Replacing residues in a minibinder against a GNAT family acetyltransferase

A phenylalanine on a helix of the target, surrounded by small nonpolar and charged side chains, marks the site considered here. The target is a GNAT family acetyltransferase from Gammaproteobacteria, and the binder has 82 residues. Every structure and binding outcome below is predicted by computation, not measured.

Target sequence: MEYRLARENELEALAVLFHEYRSTSISLDNLASLSDSEAWLKARFKHQDAVFILALEETKIVGFITLYQGFSSVSLEKYWILNDLYVRVSVRGKGCAKELMVFAHAYAVETGAKGIELETGEHNLIAQSLYDGLGYVENSHYKHYFWHAKENEDEED

Starting binder: RERRTRREREEERERRIAAALERLLAFFLRLVSNELRASASGEGRRGGGGFTLADLLSYLRIFASFVPNIFEREEREAEAEQ

Backbone model:
């Protein structure tokens, strides 16, 4: 298993796995097209909004991590937000997710970041166990709020 | 306008690469140390034995996989300084 940062010419191949990941996280009725997934990845890469870490079995992309930049105004430090972690079902149980995370941790250290922040579902015990085993500490001291700017576009008369 | 020579810029880049490799090595040594302590305390891996040779080889592969990123980043930054 090889691990590396994604290159621009790999985004088309990554889009296939990224699209698969999206299908496991939302209703199929709301799933955007594969070409929409590819366009999203290219935009994030072009604007340097995200960093993508790949896991490859031979030449096939079988897993990935998405990192977004975060910034702490109080500590004046960068951190990384681990937004996505996905491993293809056919290679699960081989430690690929843990190794992807170790690569992401090395990237955080090397880029001088203070750490990595992530969220997982309250009932996602598998992911929680992975993060606990890697030394993540739960932070329950904050409430999270969301304001909808586009509610009217999703409602029809 | 700066008058640094080509040799001075190359030496500075070499020092940055060495420092990055040292930080990366320190991270991986700490990672292995934590795994060994977890094995000694019995808090380590799920239902398995302690830290194994296979685990160590996996971490070495990840370390080796990361090294090119350091050189590629420093080459990109050197080009931006031009």

Each round alters the reference, the best binder so far, which stays in place unless a variant is said to succeed it. Replaced residues always belong to the binder.

1. Q: Ile62 rests on target Tyr3 and Phe103, and Ile70 on target Glu110, both from the binder's second helix. Does changing Ile62 to Asn and Ile70 to Arg affect binding? A: It seems to: predicted binding weakens greatly. No reliable bound arrangement emerges. Polar asparagine probably suits the aromatic patch badly, though either replacement could be responsible.

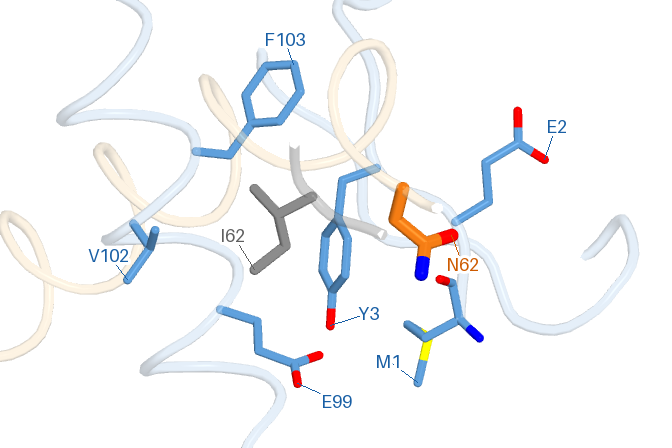
Ile62 to Asn, overlaid on the earlier pose near target Tyr3 and Phe103, with the old side chain gray, the new orange and target residues blue. Each close-up shows one of several predicted models, with close polar atoms joined by dashes; the discussion ignores those that don't recur across predictions.

2. Q: Tyr59, in the second helix, lies against target Val102. Might the Tyr59 to Gln variant bind more poorly? A: Yes, poorer binding is expected. Its placement becomes uncertain, perhaps because glutamine covers valine less well than a ring does.

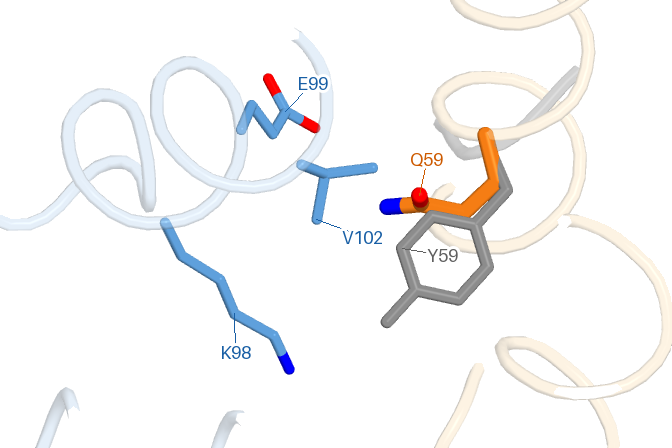
Tyr59 to Gln, with target Lys98, Glu99 and Val102.

3. Q: Glu35, in the first helix, forms a salt bridge with target Lys98. Is Glu35 to Ala likely to gain or lose affinity? A: Likely neither; predicted affinity holds. Alanine makes no lasting contact, so the bridge appears dispensable.

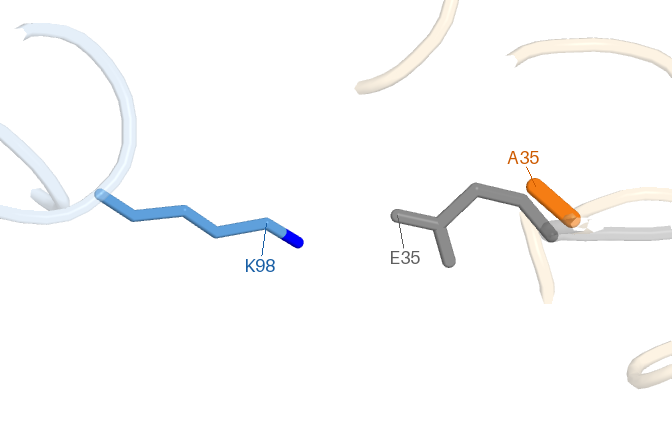
Glu35 to Ala, with target Lys98.

4. Q: Phe27, in the first helix, covers target Val102, His105, Ala106 and Val109, while Glu35 pairs with target Lys98. Do Phe27 to Leu and Glu35 to Tyr together affect binding? A: They seem to: predicted binding weakens. The complex cannot be modelled confidently. Since Glu35 could be spared in round 3, the lost ring is the likelier cause, but neither replacement is isolated.

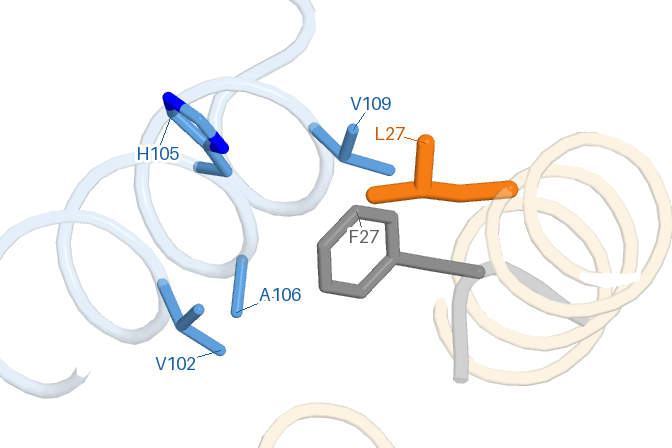
Phe27 to Leu, with target Val102, His105, Ala106 and Val109.

5. Q: Might Glu35 to Gln, which neutralizes the partner of target Lys98, bind more poorly? A: No; predicted binding is similar. Glutamine only grazes target Gly133, and binder Arg73 loses its hydrogen bond to the target's Glu110 backbone. Again the charge looks unnecessary.

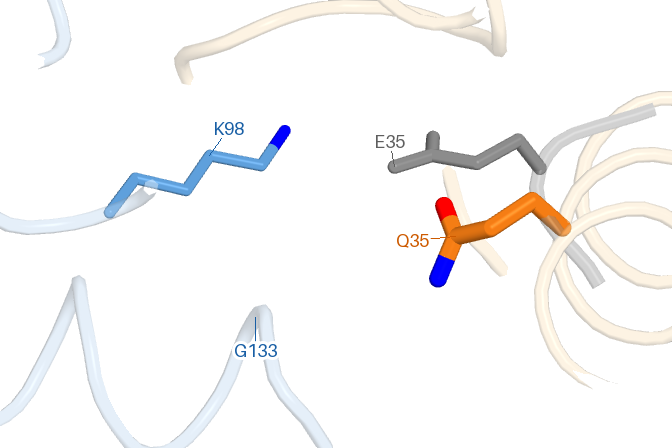
Glu35 to Gln, with target Lys98 and Gly133.

6. Q: Phe66, in the second helix, meets target Phe103, Ala106, Tyr107 and Glu110. Is Phe66 to Leu likely to gain or lose affinity? A: A large gain is predicted, and this variant becomes the reference. Leucine keeps these partners except Glu110. Binder Arg23 now reaches target Val109 and Gly112, and binder Leu24 reaches target Glu110, although Arg73 gives up its backbone hydrogen bond. The smaller side chain may let the first helix settle closer.

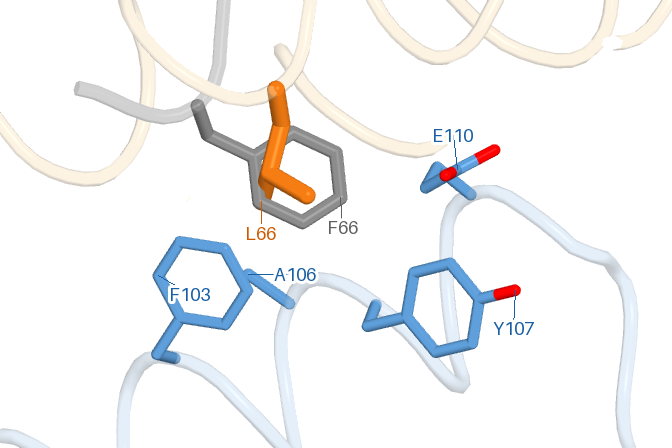
Phe66 to Leu, with target Phe103, Ala106, Tyr107 and Glu110.

7. Q: Arg46 sits in a loop without steady target contact. Does Arg46 to Asn affect binding? A: It doesn't appear to in the prediction. Asparagine also stays clear of the target, which likely explains the tolerance.

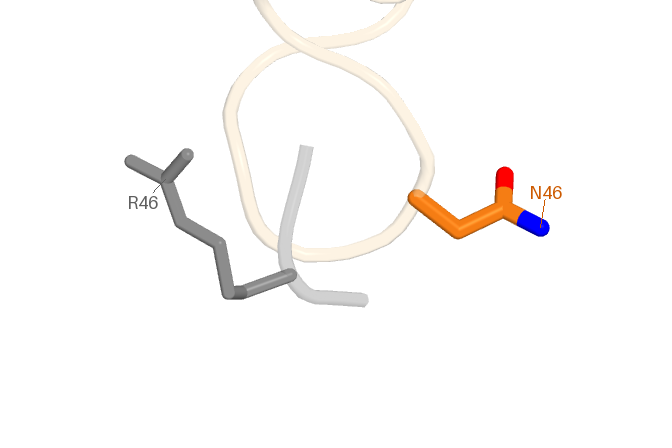
Arg46 to Asn, with the old binder overlaid on the new pose and no target residue near enough to draw.

8. Q: Ser65, in the second helix, hydrogen-bonds to the backbone of target Tyr3. Might Ser65 to Ala bind more poorly? A: No; similar binding is expected. Alanine just brushes target Tyr3 and Phe103, suggesting that the hydroxyl contributes little.

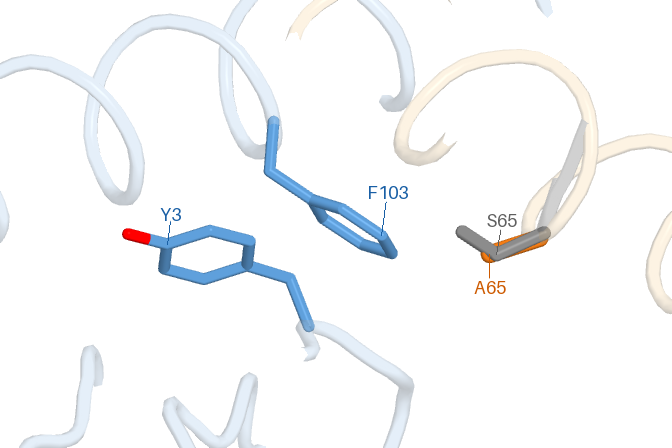
Ser65 to Ala, with target Tyr3 and Phe103.

9. Q: In the second helix, Arg61 grazes target Met1, and Leu66 nestles against target Phe103, Ala106 and Tyr107. Are Arg61 to Thr and Leu66 to Met likely to gain or lose affinity? A: The pair is predicted to lose affinity. Threonine has no lasting contact, while methionine keeps leucine's partners. It may fit them less snugly, but the two effects cannot be separated.

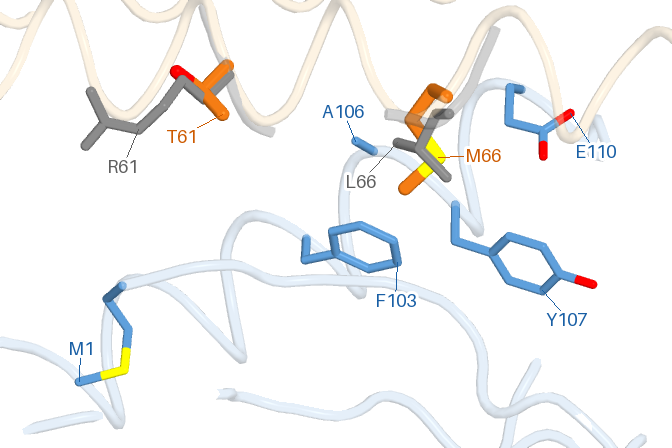
Leu66 to Met and Arg61 to Thr, with target Met1, Phe103, Ala106 and Tyr107.

10. Q: Does Leu66 to Glu, at that same contact with target Phe103, Ala106 and Tyr107, affect binding? A: It seems to: predicted binding weakens sharply. No dependable pose is found. Burying a negative charge among nonpolar groups, near target Glu110, is probably costly.

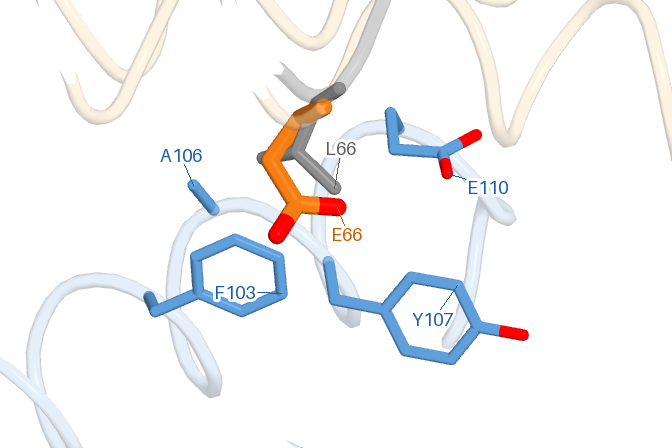
Leu66 to Glu, overlaid on the earlier pose, with target Phe103, Ala106, Tyr107 and Glu110.

11. Q: Ala20, in the first helix, skims target Glu110, and Asn69, in the second, leans on target Leu5. Might Ala20 to Leu with Asn69 to Ser bind more poorly? A: Yes, much poorer binding is expected. Leucine still only skims Glu110, and serine trades Leu5 for a hydrogen bond to Glu110. Binder Arg23 loses its hold on target Val109 and Gly112. The bulkier leucine may displace it, though either replacement could be the cause.

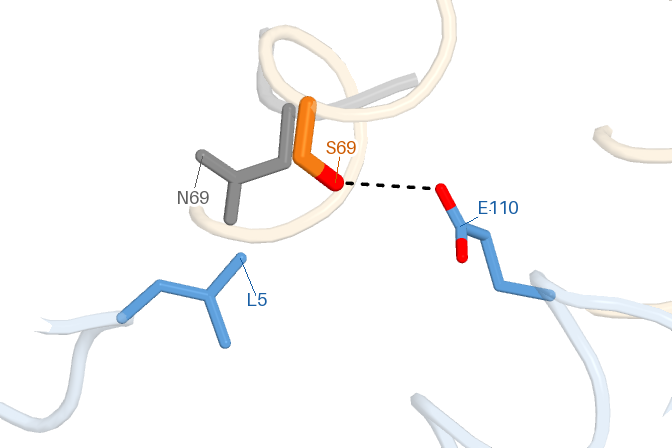
Asn69 to Ser, with target Leu5 and Glu110.

12. Q: Phe63, in the second helix, has no steady target partner. Is Phe63 to Leu likely to gain or lose affinity? A: Likely neither; predicted affinity holds. Leucine finds no partner either, so the ring seems unnecessary here.

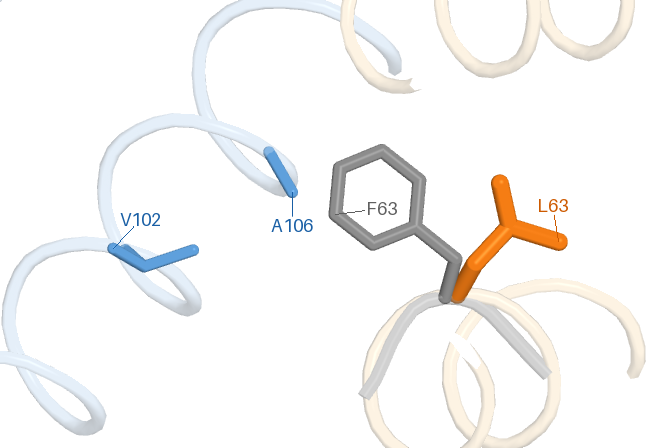
Phe63 to Leu, with target Val102 and Ala106.

13. Q: Phe27 now spans target His105, Ala106 and Val109. Does Phe27 to Val affect binding? A: It seems to: predicted binding weakens. Valine reaches only Val109. Binder Leu24 picks up target Val109, and binder Leu31 and Phe63 pick up target Val102, but Arg23 loses its hydrogen bonds to the target backbone. These shifts apparently cannot make up for the broad ring.

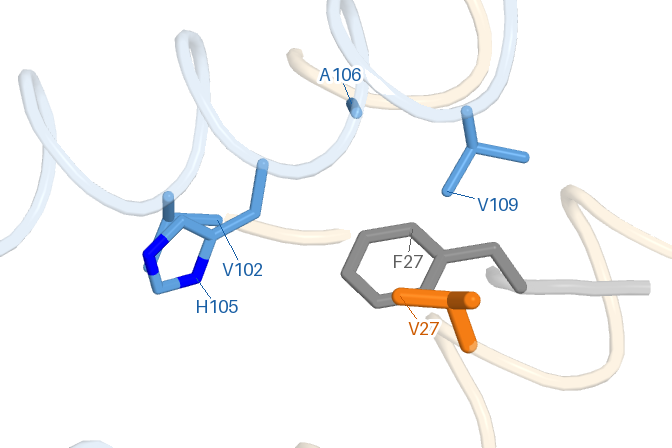
Phe27 to Val, with target Val102, His105, Ala106 and Val109.

14. Q: Arg46 stands clear of the target, while Ile62 touches target Tyr3, Glu99 and Phe103. Might Arg46 to Lys with Ile62 to Met bind more poorly? A: No; it is predicted to bind better, and both replacements enter the reference. Lysine stays clear, and methionine keeps isoleucine's partners. Binder Ser65 adds contact with target Phe103, and binder Asn69 hydrogen-bonds to target Glu110. Flexible methionine plausibly fits better, though it is not introduced alone.

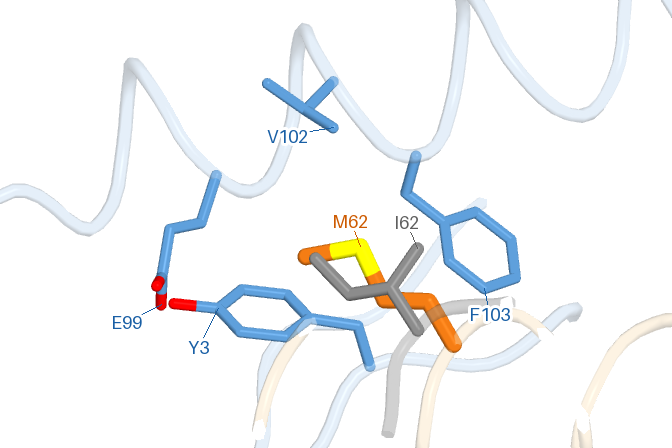
Ile62 to Met, with target Tyr3, Glu99, Val102 and Phe103.

15. Q: Is Phe27 to Met, over target His105, Ala106 and Val109, likely to gain or lose affinity? A: A large loss is predicted. Methionine keeps those partners, yet binder Phe63 takes over from Phe28 on target Ala106, and binder Ser58 and Asp55 part from target Glu99. A rigid, flat ring may be what seats the helix, although the contacts don't explain so large a drop.

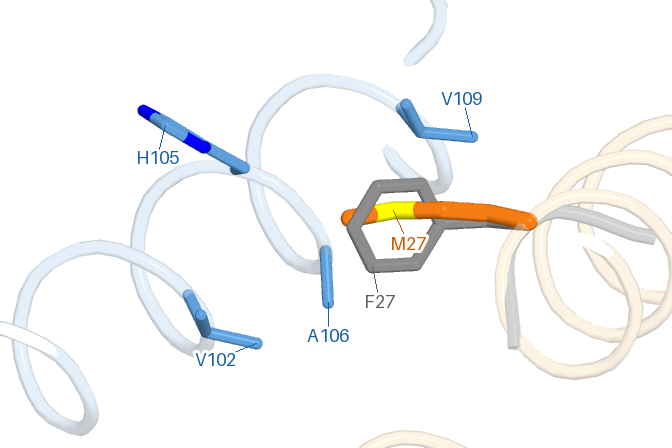
Phe27 to Met, with target Val102, His105, Ala106 and Val109.

16. Q: Met62 lies against target Tyr3, Glu99 and Phe103. Does Met62 to Trp affect binding? A: It seems to: predicted binding weakens severely. The binder has no convincing placement, probably because tryptophan is too bulky for this space.

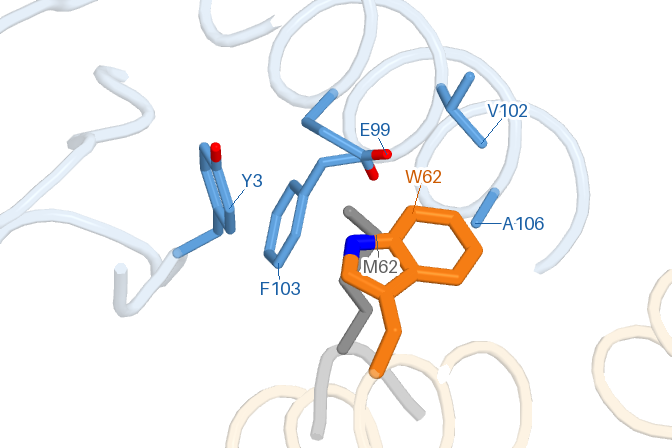
Met62 to Trp, with target Tyr3, Glu99, Val102, Phe103 and Ala106.

17. Q: Might Met62 to Leu, facing the same target residues, bind more poorly? A: Yes, poorer binding is expected. Leucine keeps Tyr3 and Phe103 but misses Glu99. Binder Phe28 leaves target Ala106, Ser65 leaves target Phe103, and Asp55 moves away from target Glu99. Together with round 14, this suggests that an unbranched chain fits best.

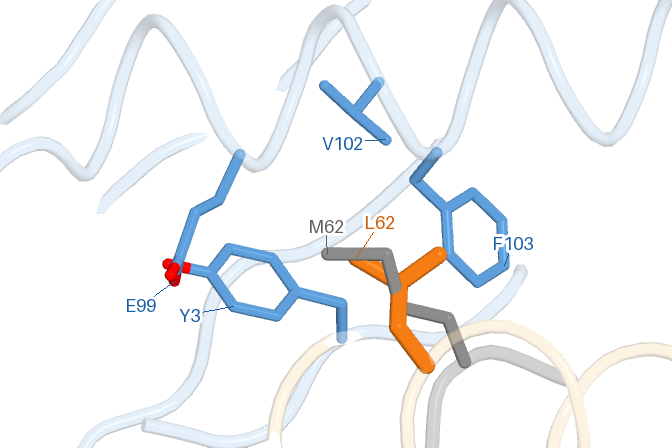
Met62 to Leu, with target Tyr3, Glu99, Val102 and Phe103.

18. Q: Leu31, in the first helix, grazes target Val102, and loop residue Lys46 has no steady partner. Are Leu31 to Phe and Lys46 to Asn likely to gain or lose affinity? A: Likely neither; predicted affinity holds. Phenylalanine settles on Val102, and asparagine stays clear. Binder Tyr59 and Phe63 gain contacts, while Phe28 and Ser58 lose theirs, so the changes may cancel.

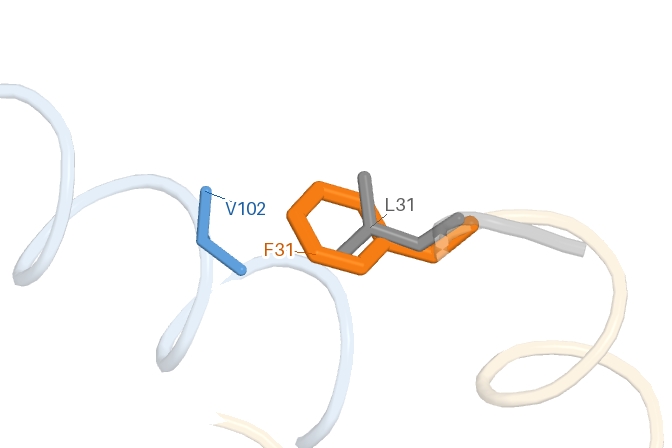
Leu31 to Phe, with target Val102.

19. Q: Leu31 grazes target Val102, and Pro68, in the second helix, makes no lasting contact. Do Leu31 to Phe and Pro68 to Glu affect binding? A: They don't appear to in the prediction. Phenylalanine again rests on Val102, and glutamate forms a salt bridge with target Arg7, while binder Ser65 slips off target Phe103. Added peripheral contacts seem to bring little.

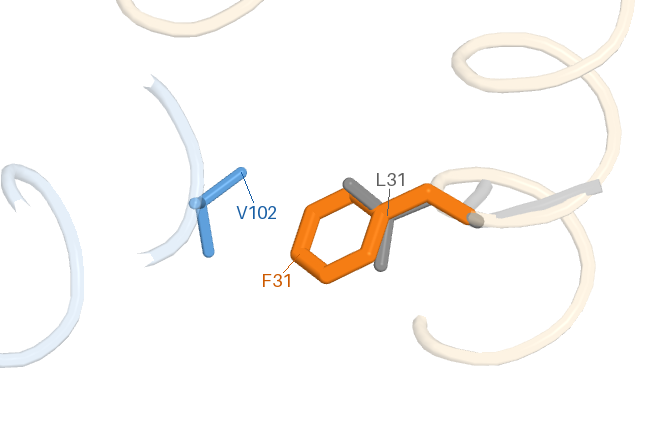
Leu31 to Phe, with target Val102.

The best design is the round 14 reference, carrying Arg46 to Lys, Ile62 to Met and Phe66 to Leu. It has a confidently modelled interface and is predicted to bind far better than the start.

Final binder: RERRTRREREEERERRIAAALERLLAFFLRLVSNELRASASGEGRKGGGGFTLADLLSYLRMFASLVPNIFEREEREAEAEQ

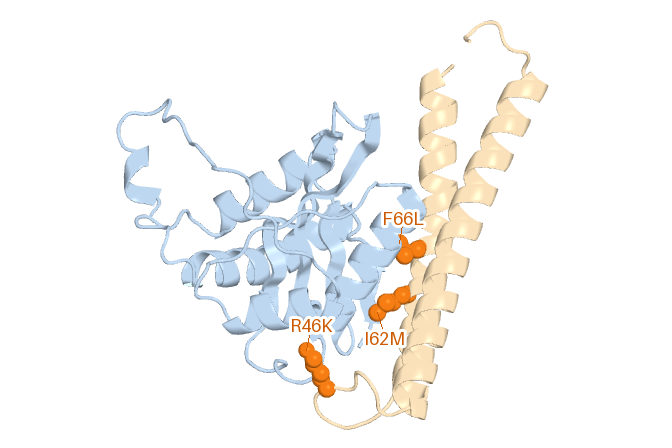
The final complex, with the target pale blue, the binder pale orange and side chains that differ from the start as orange spheres.

The predictions favor nonpolar side chains of the right shape along the target helix from Val102 to Val109. They favor binder Phe27 over target His105, Ala106 and Val109, and Tyr59 on target Val102. Around target Phe103, they favor flexible methionine at binder position 62 and compact leucine at 66. Binder Arg23, hydrogen-bonded to the backbone of target Val109 and Glu110, also seems worth preserving.

They disfavor giving up the rings at 27 or 59, tryptophan or leucine at 62, and negative charge or a return to phenylalanine at 66. Binder positions 35, 46, 63 and 65 tolerate modest changes, and peripheral salt bridges appear to matter less than the fit of the nonpolar center.